The target is a GIY-YIG domain-containing protein.

Target sequence: MHFVYIVRCADGTLYTGYALDPDERVKVHNSGRGAHYTAGRRPVCLVYSESFATKSAALRREHRLKRCTRAQKQALISTAGRD

Starting nanobody sequence: EVQLVESGGGLVQPGGSLRLSCAASGRPISTLTMAWYRQAPGKGRELVAGIYIFDTTEYADSVKGRFTISRDNAKNTLYLQMNSLRPEDTAVYYCAANRPGRRYFNMSNEDNFKYWGQGTLVTVSS

A model of the two together, with the target as the first chain:
């Protein structure tokens, strides 16, 4: 199973990524061995995820979400956090 | 709560076209991940096409190039334009929706959709 996820960094910024296991990937980010962007903005926490049957579908979605504004990502996170 | 009502099904000849509609109420469809599923007699339900928030789309391989999923946020309505219909497209077509979640959501897994319509029958008769 393939995931596209969003983490919130310590400075309040949002980072979008791809992983097979978002919970494990967050541990890698917080260890400093993840992305350069997140290493300097630790700790990060998982705030959103979507799953996909194929890697190609996940990567296409990741590309779309990486082009979203912070406001668009925040709206998505806020909608998902209810119920 | 979200309510979904499909329409537009019917009998059509091979090679014909139909447009299915799914009228939604209870929430703006711009806040939902939505999909069309279908179920042929004696088979399980399968994903036909899906659309995520911010309009990323997915299609089953069997319908790519023939079907187009779309939505009109002002009318709160999801559509499926079906062209070049074949007898194997005969099925009951269902509109499905869910909120995106912090937990995983798999569009191809019907159990991930909370809201479902009643279905509309499409018959493609040779």
């Amino acid at each position: 199973m393939h995931f596209v996820y969003i983490v919130r960094c310590a400075d309040g910024t949002l980072y979008t990524g791809y992983a097979l296991d978002p919970d494990e990937r967050v541990k890698v980010h917080n260890s400093g061995r993840g992305a350069h962007y997140t290493a300097g903005r630790r700790p990060v926490c998982l705030v959103y995820s979507e799953s996909f049957a194929t890697k190609s579908a996940a990567l296409r979605r990741e590309h779309r979400l990486k082009r979203c504004t912070r406001a668009q990502k925040q709206a998505l996170i806020s909608t998902a956090g209810r119920d | 709560e979200v309510q979904l009502v499909e329409s537009g099904g019917g009998l059509v000849q091979p090679g014909g076209s139909l447009r299915l509609s799914c009228a939604a109420s209870g929430r703006p469809i711009s806040t939902l991940t939505m999909a069309w599923y279908r179920q042929a007699p004696g088979k399980g339900r399968e994903l036909v096409a899906g659309i995520y928030i911010f309009d990323t789309t997915e299609y089953a391989d069997s319908v790519k190039g023939r079907f187009t999923i779309s939505r009109d946020n002002a009318k709160n309505t999801l559509y499926l334009q079906m062209n070049s219909l074949r007898p194997e497209d005969t099925a009951v077509y269902y509109c499905a929706a869910n909120r995106p979640g912090r937990r995983y959501f798999n569009m191809s897994n019907e159990d991930n959709f909370k809201y479902w319509g009643q279905g509309t029958l499409v018959t493609v008769s040779s």

All structures and binding outcomes here are computed predictions, and none is measured in an experiment.

The first mutant changes the binder's phenylalanine 54 to threonine, in CDR2 (numbering runs sequentially along each chain). Here is the call: predicted binding is down. Phe54 rests against the target's Cys68, Gln72 and Leu76 and makes a backbone hydrogen bond to Arg64. With threonine, the binder cannot be placed reliably, probably because so short a side chain cannot cover this partly hydrophobic patch. The starting design remains the incumbent, the best design so far.

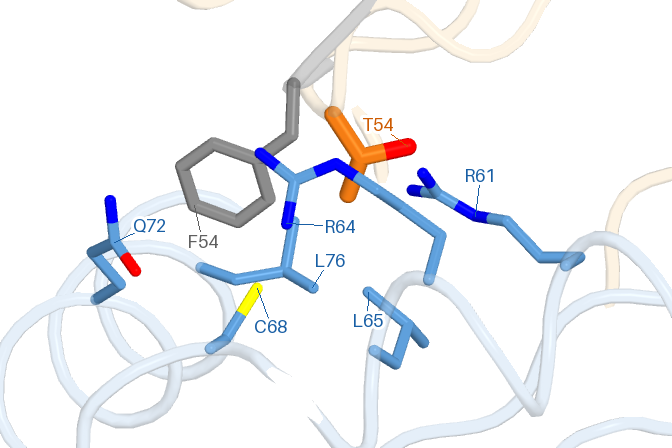
Phenylalanine 54 (gray) to threonine (orange), overlaid on the earlier pose, with the target's Cys68, Gln72 and Leu76 in blue. Here and below, any dashes link polar atoms that lie close in one sampled model; the text follows the consensus of the predictions, so the two can differ.

Carrying asparagine 106 to tryptophan in CDR3, the binder forms a predicted interaction that roughly matches the incumbent's. Asn106 only grazes the target's Met1 and Ser51, whereas tryptophan settles against both. Extra contact does not automatically make a better design, and the replacement is not kept.

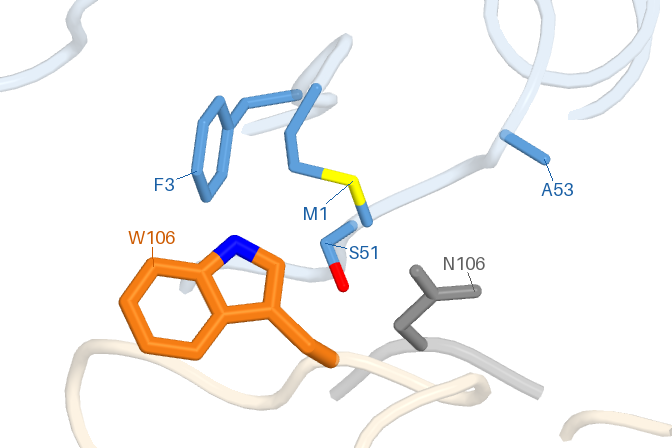
Asparagine 106 to tryptophan, beside the target's Met1, Phe3 and Ser51.

With threonine 33 to phenylalanine in CDR1 and glycine 101 to arginine in CDR3, the nanobody is now predicted to bind more readily. Thr33 has no lasting contact, while Phe33 just reaches the target's Tyr48, Glu50 and Arg61. Arg101, like the glycine, brushes the target's Tyr48, Ser49 and Ala80. Binder Arg102 gains a hydrogen bond between its backbone and that of target Ser49, a strand residue. The loop may be better seated, although neither replacement can be credited alone. Both are carried forward.

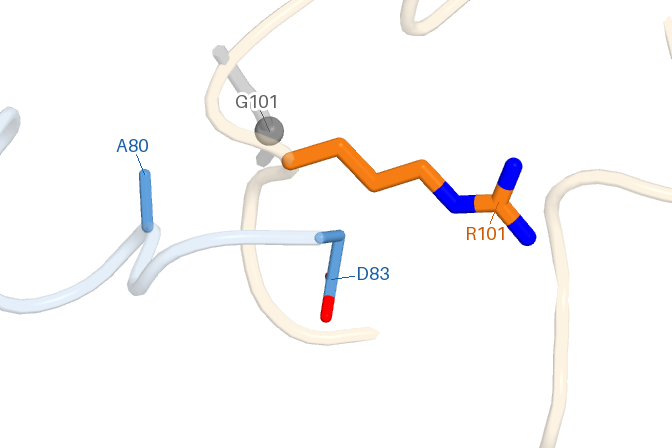
Glycine 101 to arginine, with the target's Ala80 and Asp83.

The mutant combining phenylalanine 33 to aspartate with serine 108 to proline is expected to bind far less tightly than the incumbent. Phe33 lies near the target's Glu50, Ser108 in CDR3 has no regular partner, and the mutant yields no dependable complex. Aspartate might repel Glu50, or proline might distort the loop. Both are dropped.

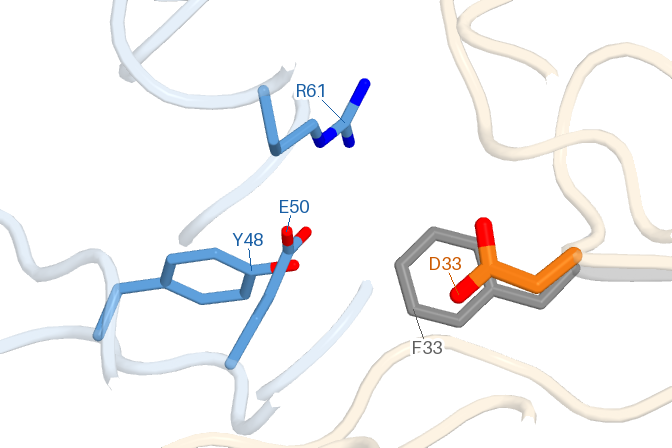
Phenylalanine 33 to aspartate, near the target's Tyr48, Glu50 and Arg61.

Versus the incumbent, glutamate 58 to phenylalanine in CDR2 plus proline 100 to tyrosine in CDR3 is computed to bind far worse. Glu58 skims the target's Phe52 and Ala57, while Pro100 fits against its helical Leu76, Thr79 and Ala80. The mutant's placement is uncertain. Losing a compact ring that restrains the loop is a plausible cause, but position 58 may contribute. The incumbent stays.

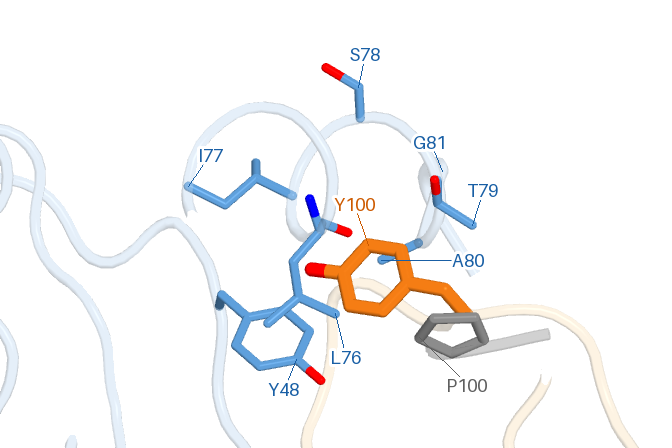
Proline 100 to tyrosine, overlaid on the earlier pose beside the target's Leu76, Thr79 and Ala80.

Here is the call for threonine 56 to valine in CDR2 with arginine 99 to glycine in CDR3: modelled binding is down. Valine lies against the target's Arg61 and Arg64 but, lacking a hydroxyl, loses threonine's hydrogen bond to Arg61. Glycine gives up a salt bridge to the target's Asp83. Binder Arg103 gains a backbone hydrogen bond to target Ser49, apparently too little compensation, and the pair is set aside.

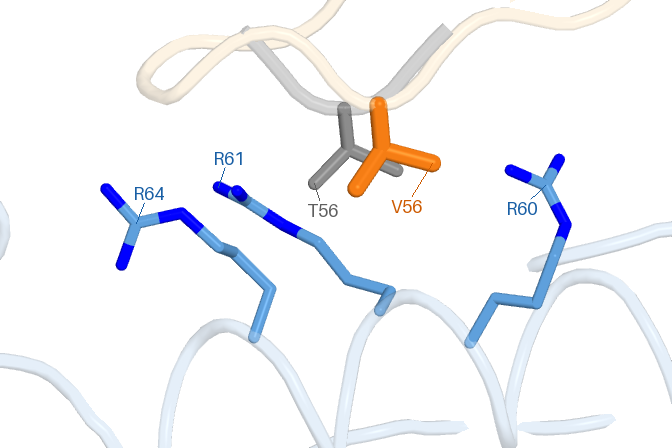
Threonine 56 to valine, alongside the target's Arg60, Arg61 and Arg64.

Carrying tyrosine 52 to aspartate in CDR2 and arginine 101 to glutamine, the binder forms a predicted interaction far weaker than the incumbent's. Tyr52 nestles against the target's Glu50, Phe52 and Arg61, whereas Arg101 makes only glancing contacts, so position 52 seems the likelier cause. No trustworthy arrangement emerges for the mutant, and neither replacement is retained.

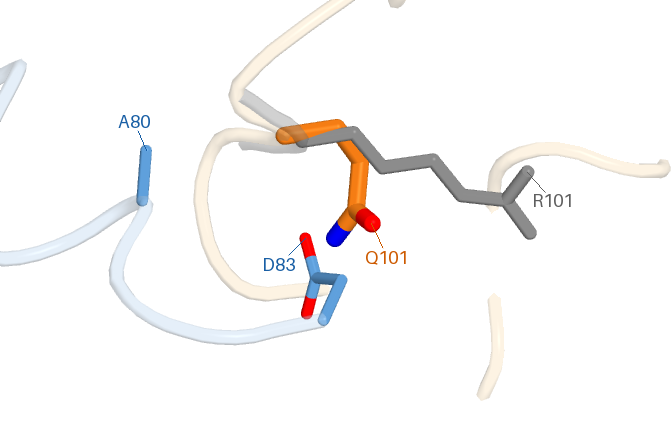
Arginine 101 to glutamine, with the target's Ala80 and Asp83.

The phenylalanine 54 to valine mutant is expected to bind less tightly than the incumbent. Phe54 here spans the target's Arg64, Leu65, Cys68, Gln72 and Leu76, and with valine the geometry becomes unclear. Valine resembles threonine in shape but is nonpolar. Since both fall short, the ring's reach probably matters beyond hydrophobicity alone. Phenylalanine stays.

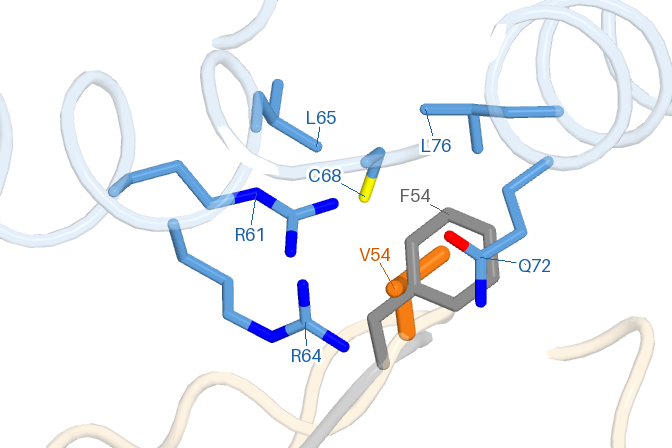
Phenylalanine 54 to valine, among the target's Leu65, Cys68, Gln72 and Leu76.

Versus the incumbent, tyrosine 52 to aspartate with arginine 99 to phenylalanine is predicted to bind far worse. The pair removes both the ring lying on the target's Glu50, Phe52 and Arg61 and the charge that pairs with its Asp83. The complex is too uncertain to show new contacts, and the mutant is discarded.

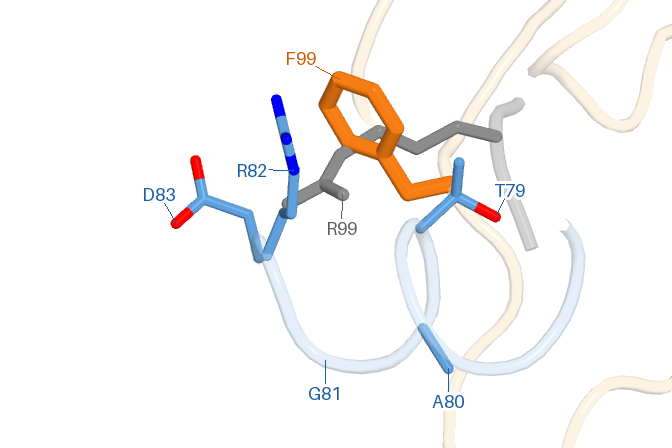
Arginine 99 to phenylalanine, beside the target's Thr79 through Asp83.

For tyrosine 52 to aspartate alone, computed binding is sharply down. Again the nanobody finds no well-defined seat, and aspartate by itself suffices for a large loss. A reasonable inference is that a carboxylate sits badly near the target's Glu50, despite the nearby Arg61. The incumbent is unchanged.

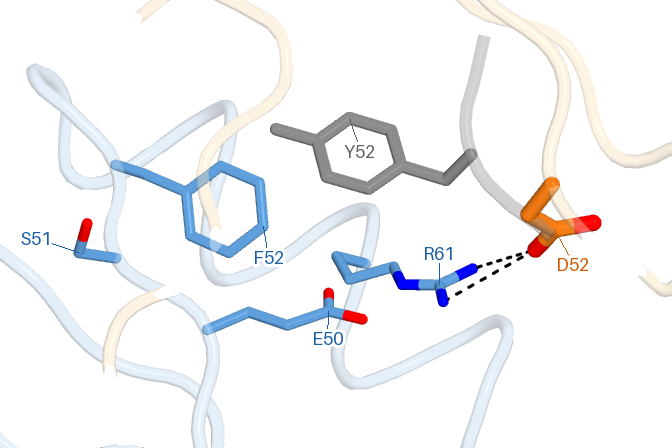
Tyrosine 52 to aspartate, with the target's Glu50, Phe52 and Arg61.

Carrying tyrosine 52 to threonine and, in CDR3, tyrosine 104 to glycine, the binder forms a modelled interaction far weaker than the incumbent's. Tyr104 leans on the target's Phe3, hydrogen-bonds to Asp23 and makes a backbone hydrogen bond to Ser49. With both tyrosines gone there is no reliable placement, and this mutant alone cannot assign responsibility. It is not taken forward.

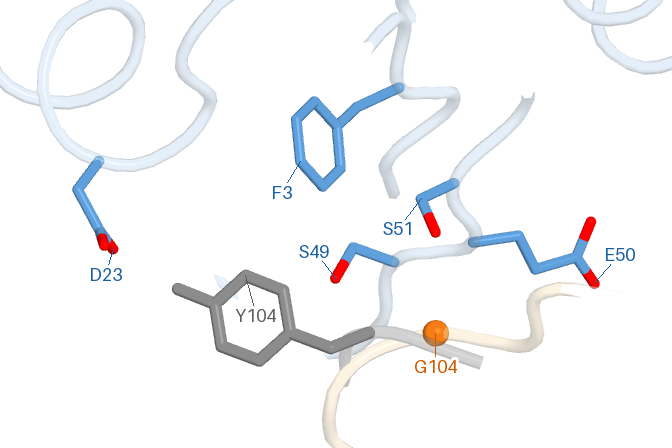
Tyrosine 104 to glycine, overlaid on the earlier pose near the target's Phe3, Asp23 and Ser49.

With phenylalanine 33 to threonine and, in CDR3, arginine 103 to leucine, the nanobody is predicted to bind less readily. Position 33 loses its light contacts, and position 103 trades a salt bridge with target Asp23 for nonpolar contact with Leu46. Binder Glu58 settles onto target Phe52, but the gains apparently do not cover the losses. The incumbent stands.

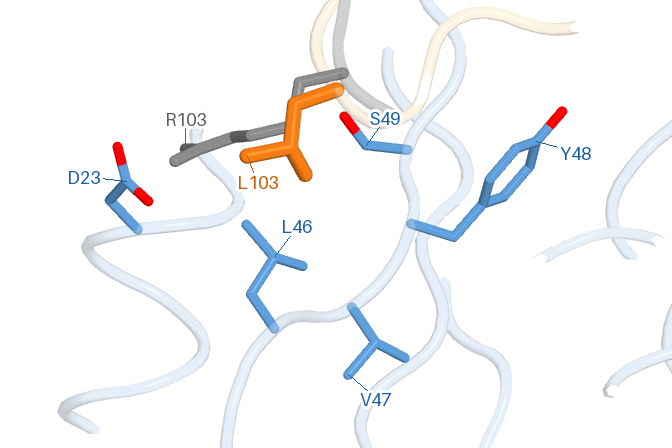
Arginine 103 to leucine, near the target's Asp23 and Leu46.

The mutant with only tyrosine 104 to glycine is expected to bind far more tightly than the incumbent. Contacts with the target's Phe3 and Asp23 disappear from this position, and binder Arg99 loses its salt bridge. In exchange, Gly104 pairs main chain to main chain with target Ser49 and adds a backbone hydrogen bond to Ser51. Removing the ring plausibly lets CDR3 lie closer along the strand. The result also implicates binder Thr52 in the earlier double tyrosine replacement. This mutant becomes the incumbent.

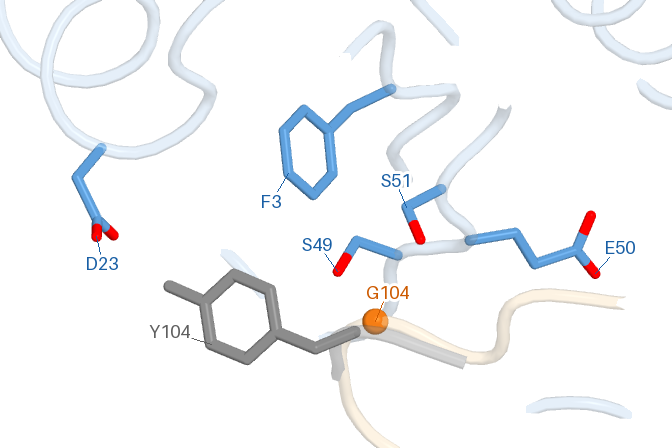
Tyrosine 104 to glycine, with the target's Phe3, Asp23, Ser49 and Ser51.

Versus the incumbent, arginine 102 to serine in CDR3 is computed to bind about equally well. Serine loses contact with the target's Ala80 and Gly81 but preserves the main-chain bond to Ser49, suggesting that the backbone matters most here. Arginine is retained.

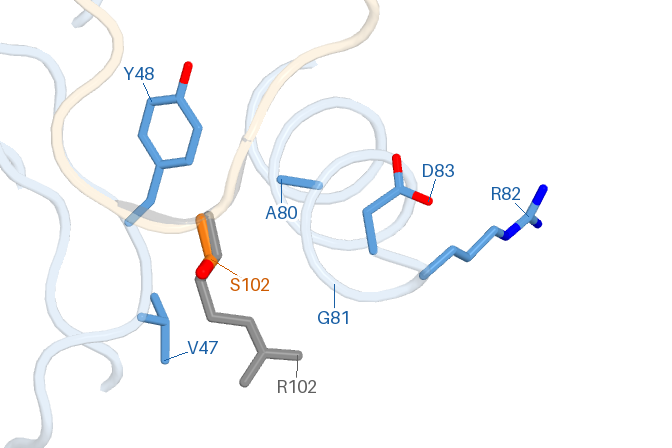
Arginine 102 to serine, near the target's Tyr48, Ala80 and Gly81.

Here is the call for phenylalanine 54 to glutamate with glycine 104 to glutamine: predicted binding is steeply down. No credible complex emerges. Glutamate would bring charge to the target's patch around Leu65 and Leu76, while glutamine might disturb the pairing with its Ser49. Their effects cannot be separated, and both are rejected.

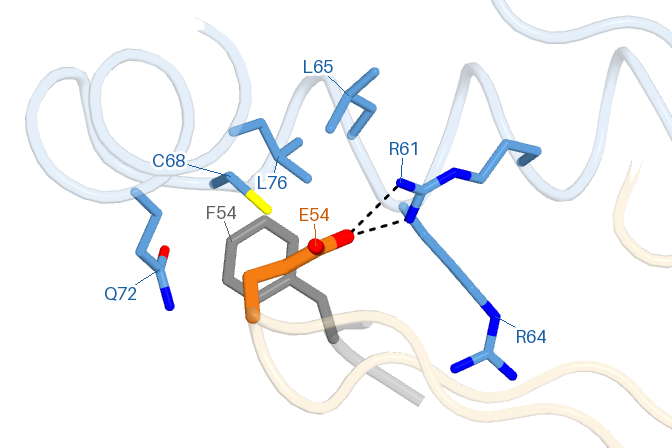
Phenylalanine 54 to glutamate, among the target's Arg64, Leu65, Cys68 and Leu76.

Carrying phenylalanine 33 to tyrosine and arginine 101 to lysine, the binder forms a predicted interaction far weaker than the incumbent's. Where Phe33 makes only light contact, Tyr33 presses on target Glu50 and hydrogen-bonds to it and Tyr48. Lys101 loses only a faint contact with target Asp83. These contacts do not explain the loss. The incumbent stays.

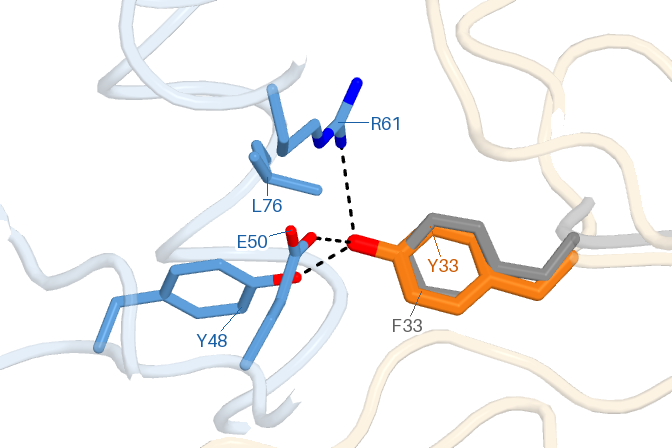
Phenylalanine 33 to tyrosine, beside the target's Tyr48, Glu50 and Arg61.

Given tyrosine 52 to alanine and glycine 104 to asparagine, the nanobody is now predicted to bind more readily. Alanine surrenders the ring's packing and merely grazes target Arg61. Asn104 keeps glycine's backbone bonds, adding a hydrogen bond to target Ser49 and contact with Phe3. Binder Phe33 and Asn106 now rest on target Glu50 and Ser51 respectively, and binder Arg99 hydrogen-bonds to the backbone of target Thr79. Neither replacement is isolated, but a ring at binder position 52 is evidently dispensable in this setting. Both are carried forward.

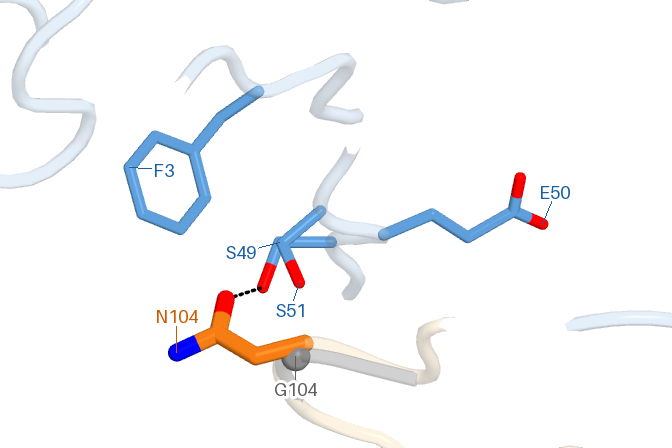
Glycine 104 to asparagine, with the target's Phe3, Ser49 and Ser51.

The mutant combining phenylalanine 33 to asparagine with asparagine 106 to isoleucine is expected to bind far less tightly than the incumbent. Asn33 loses the packing against target Glu50. Ile106 meets target Met1 but forfeits the contact and hydrogen bond with Ser51, and binder Arg102 slips off target Gly81. Either replacement could be responsible, and neither is kept.

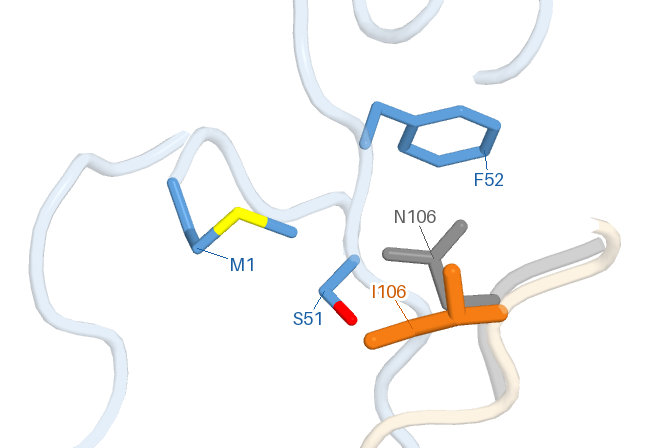
Asparagine 106 to isoleucine, near the target's Met1, Ser51 and Phe52.

The best design overall carries threonine 33 to phenylalanine, tyrosine 52 to alanine, glycine 101 to arginine and tyrosine 104 to asparagine. Its interface is confidently modelled, and it is predicted to bind far better than the start.

Final sequence: EVQLVESGGGLVQPGGSLRLSCAASGRPISTLFMAWYRQAPGKGRELVAGIAIFDTTEYADSVKGRFTISRDNAKNTLYLQMNSLRPEDTAVYYCAANRPRRRNFNMSNEDNFKYWGQGTLVTVSS

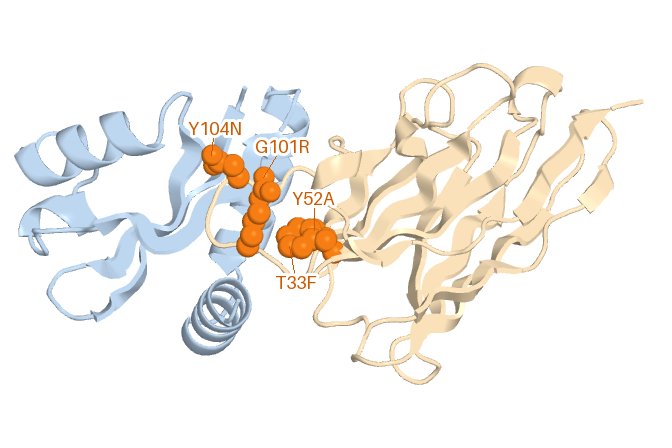
The final complex, with the target pale blue, the binder pale orange and side chains differing from the start as orange spheres.

The predictions favor a CDR3 whose backbone, at positions 102, 104 and 105, pairs with the target strand at Ser49 and Ser51. Binder position 104 suits glycine, or asparagine alongside Ala52, better than tyrosine, while 102 accepts arginine or serine. Against the target's helices, the predictions favor a broad hydrophobic ring at binder position 54. Less certainly, because the evidence comes from paired replacements, they favor phenylalanine at 33, a hydroxyl at 56, proline at 100 and arginine at 101. They disfavor short branched side chains at 54, aspartate and probably threonine at 52, and the seemingly conservative combination of Tyr33 with Lys101.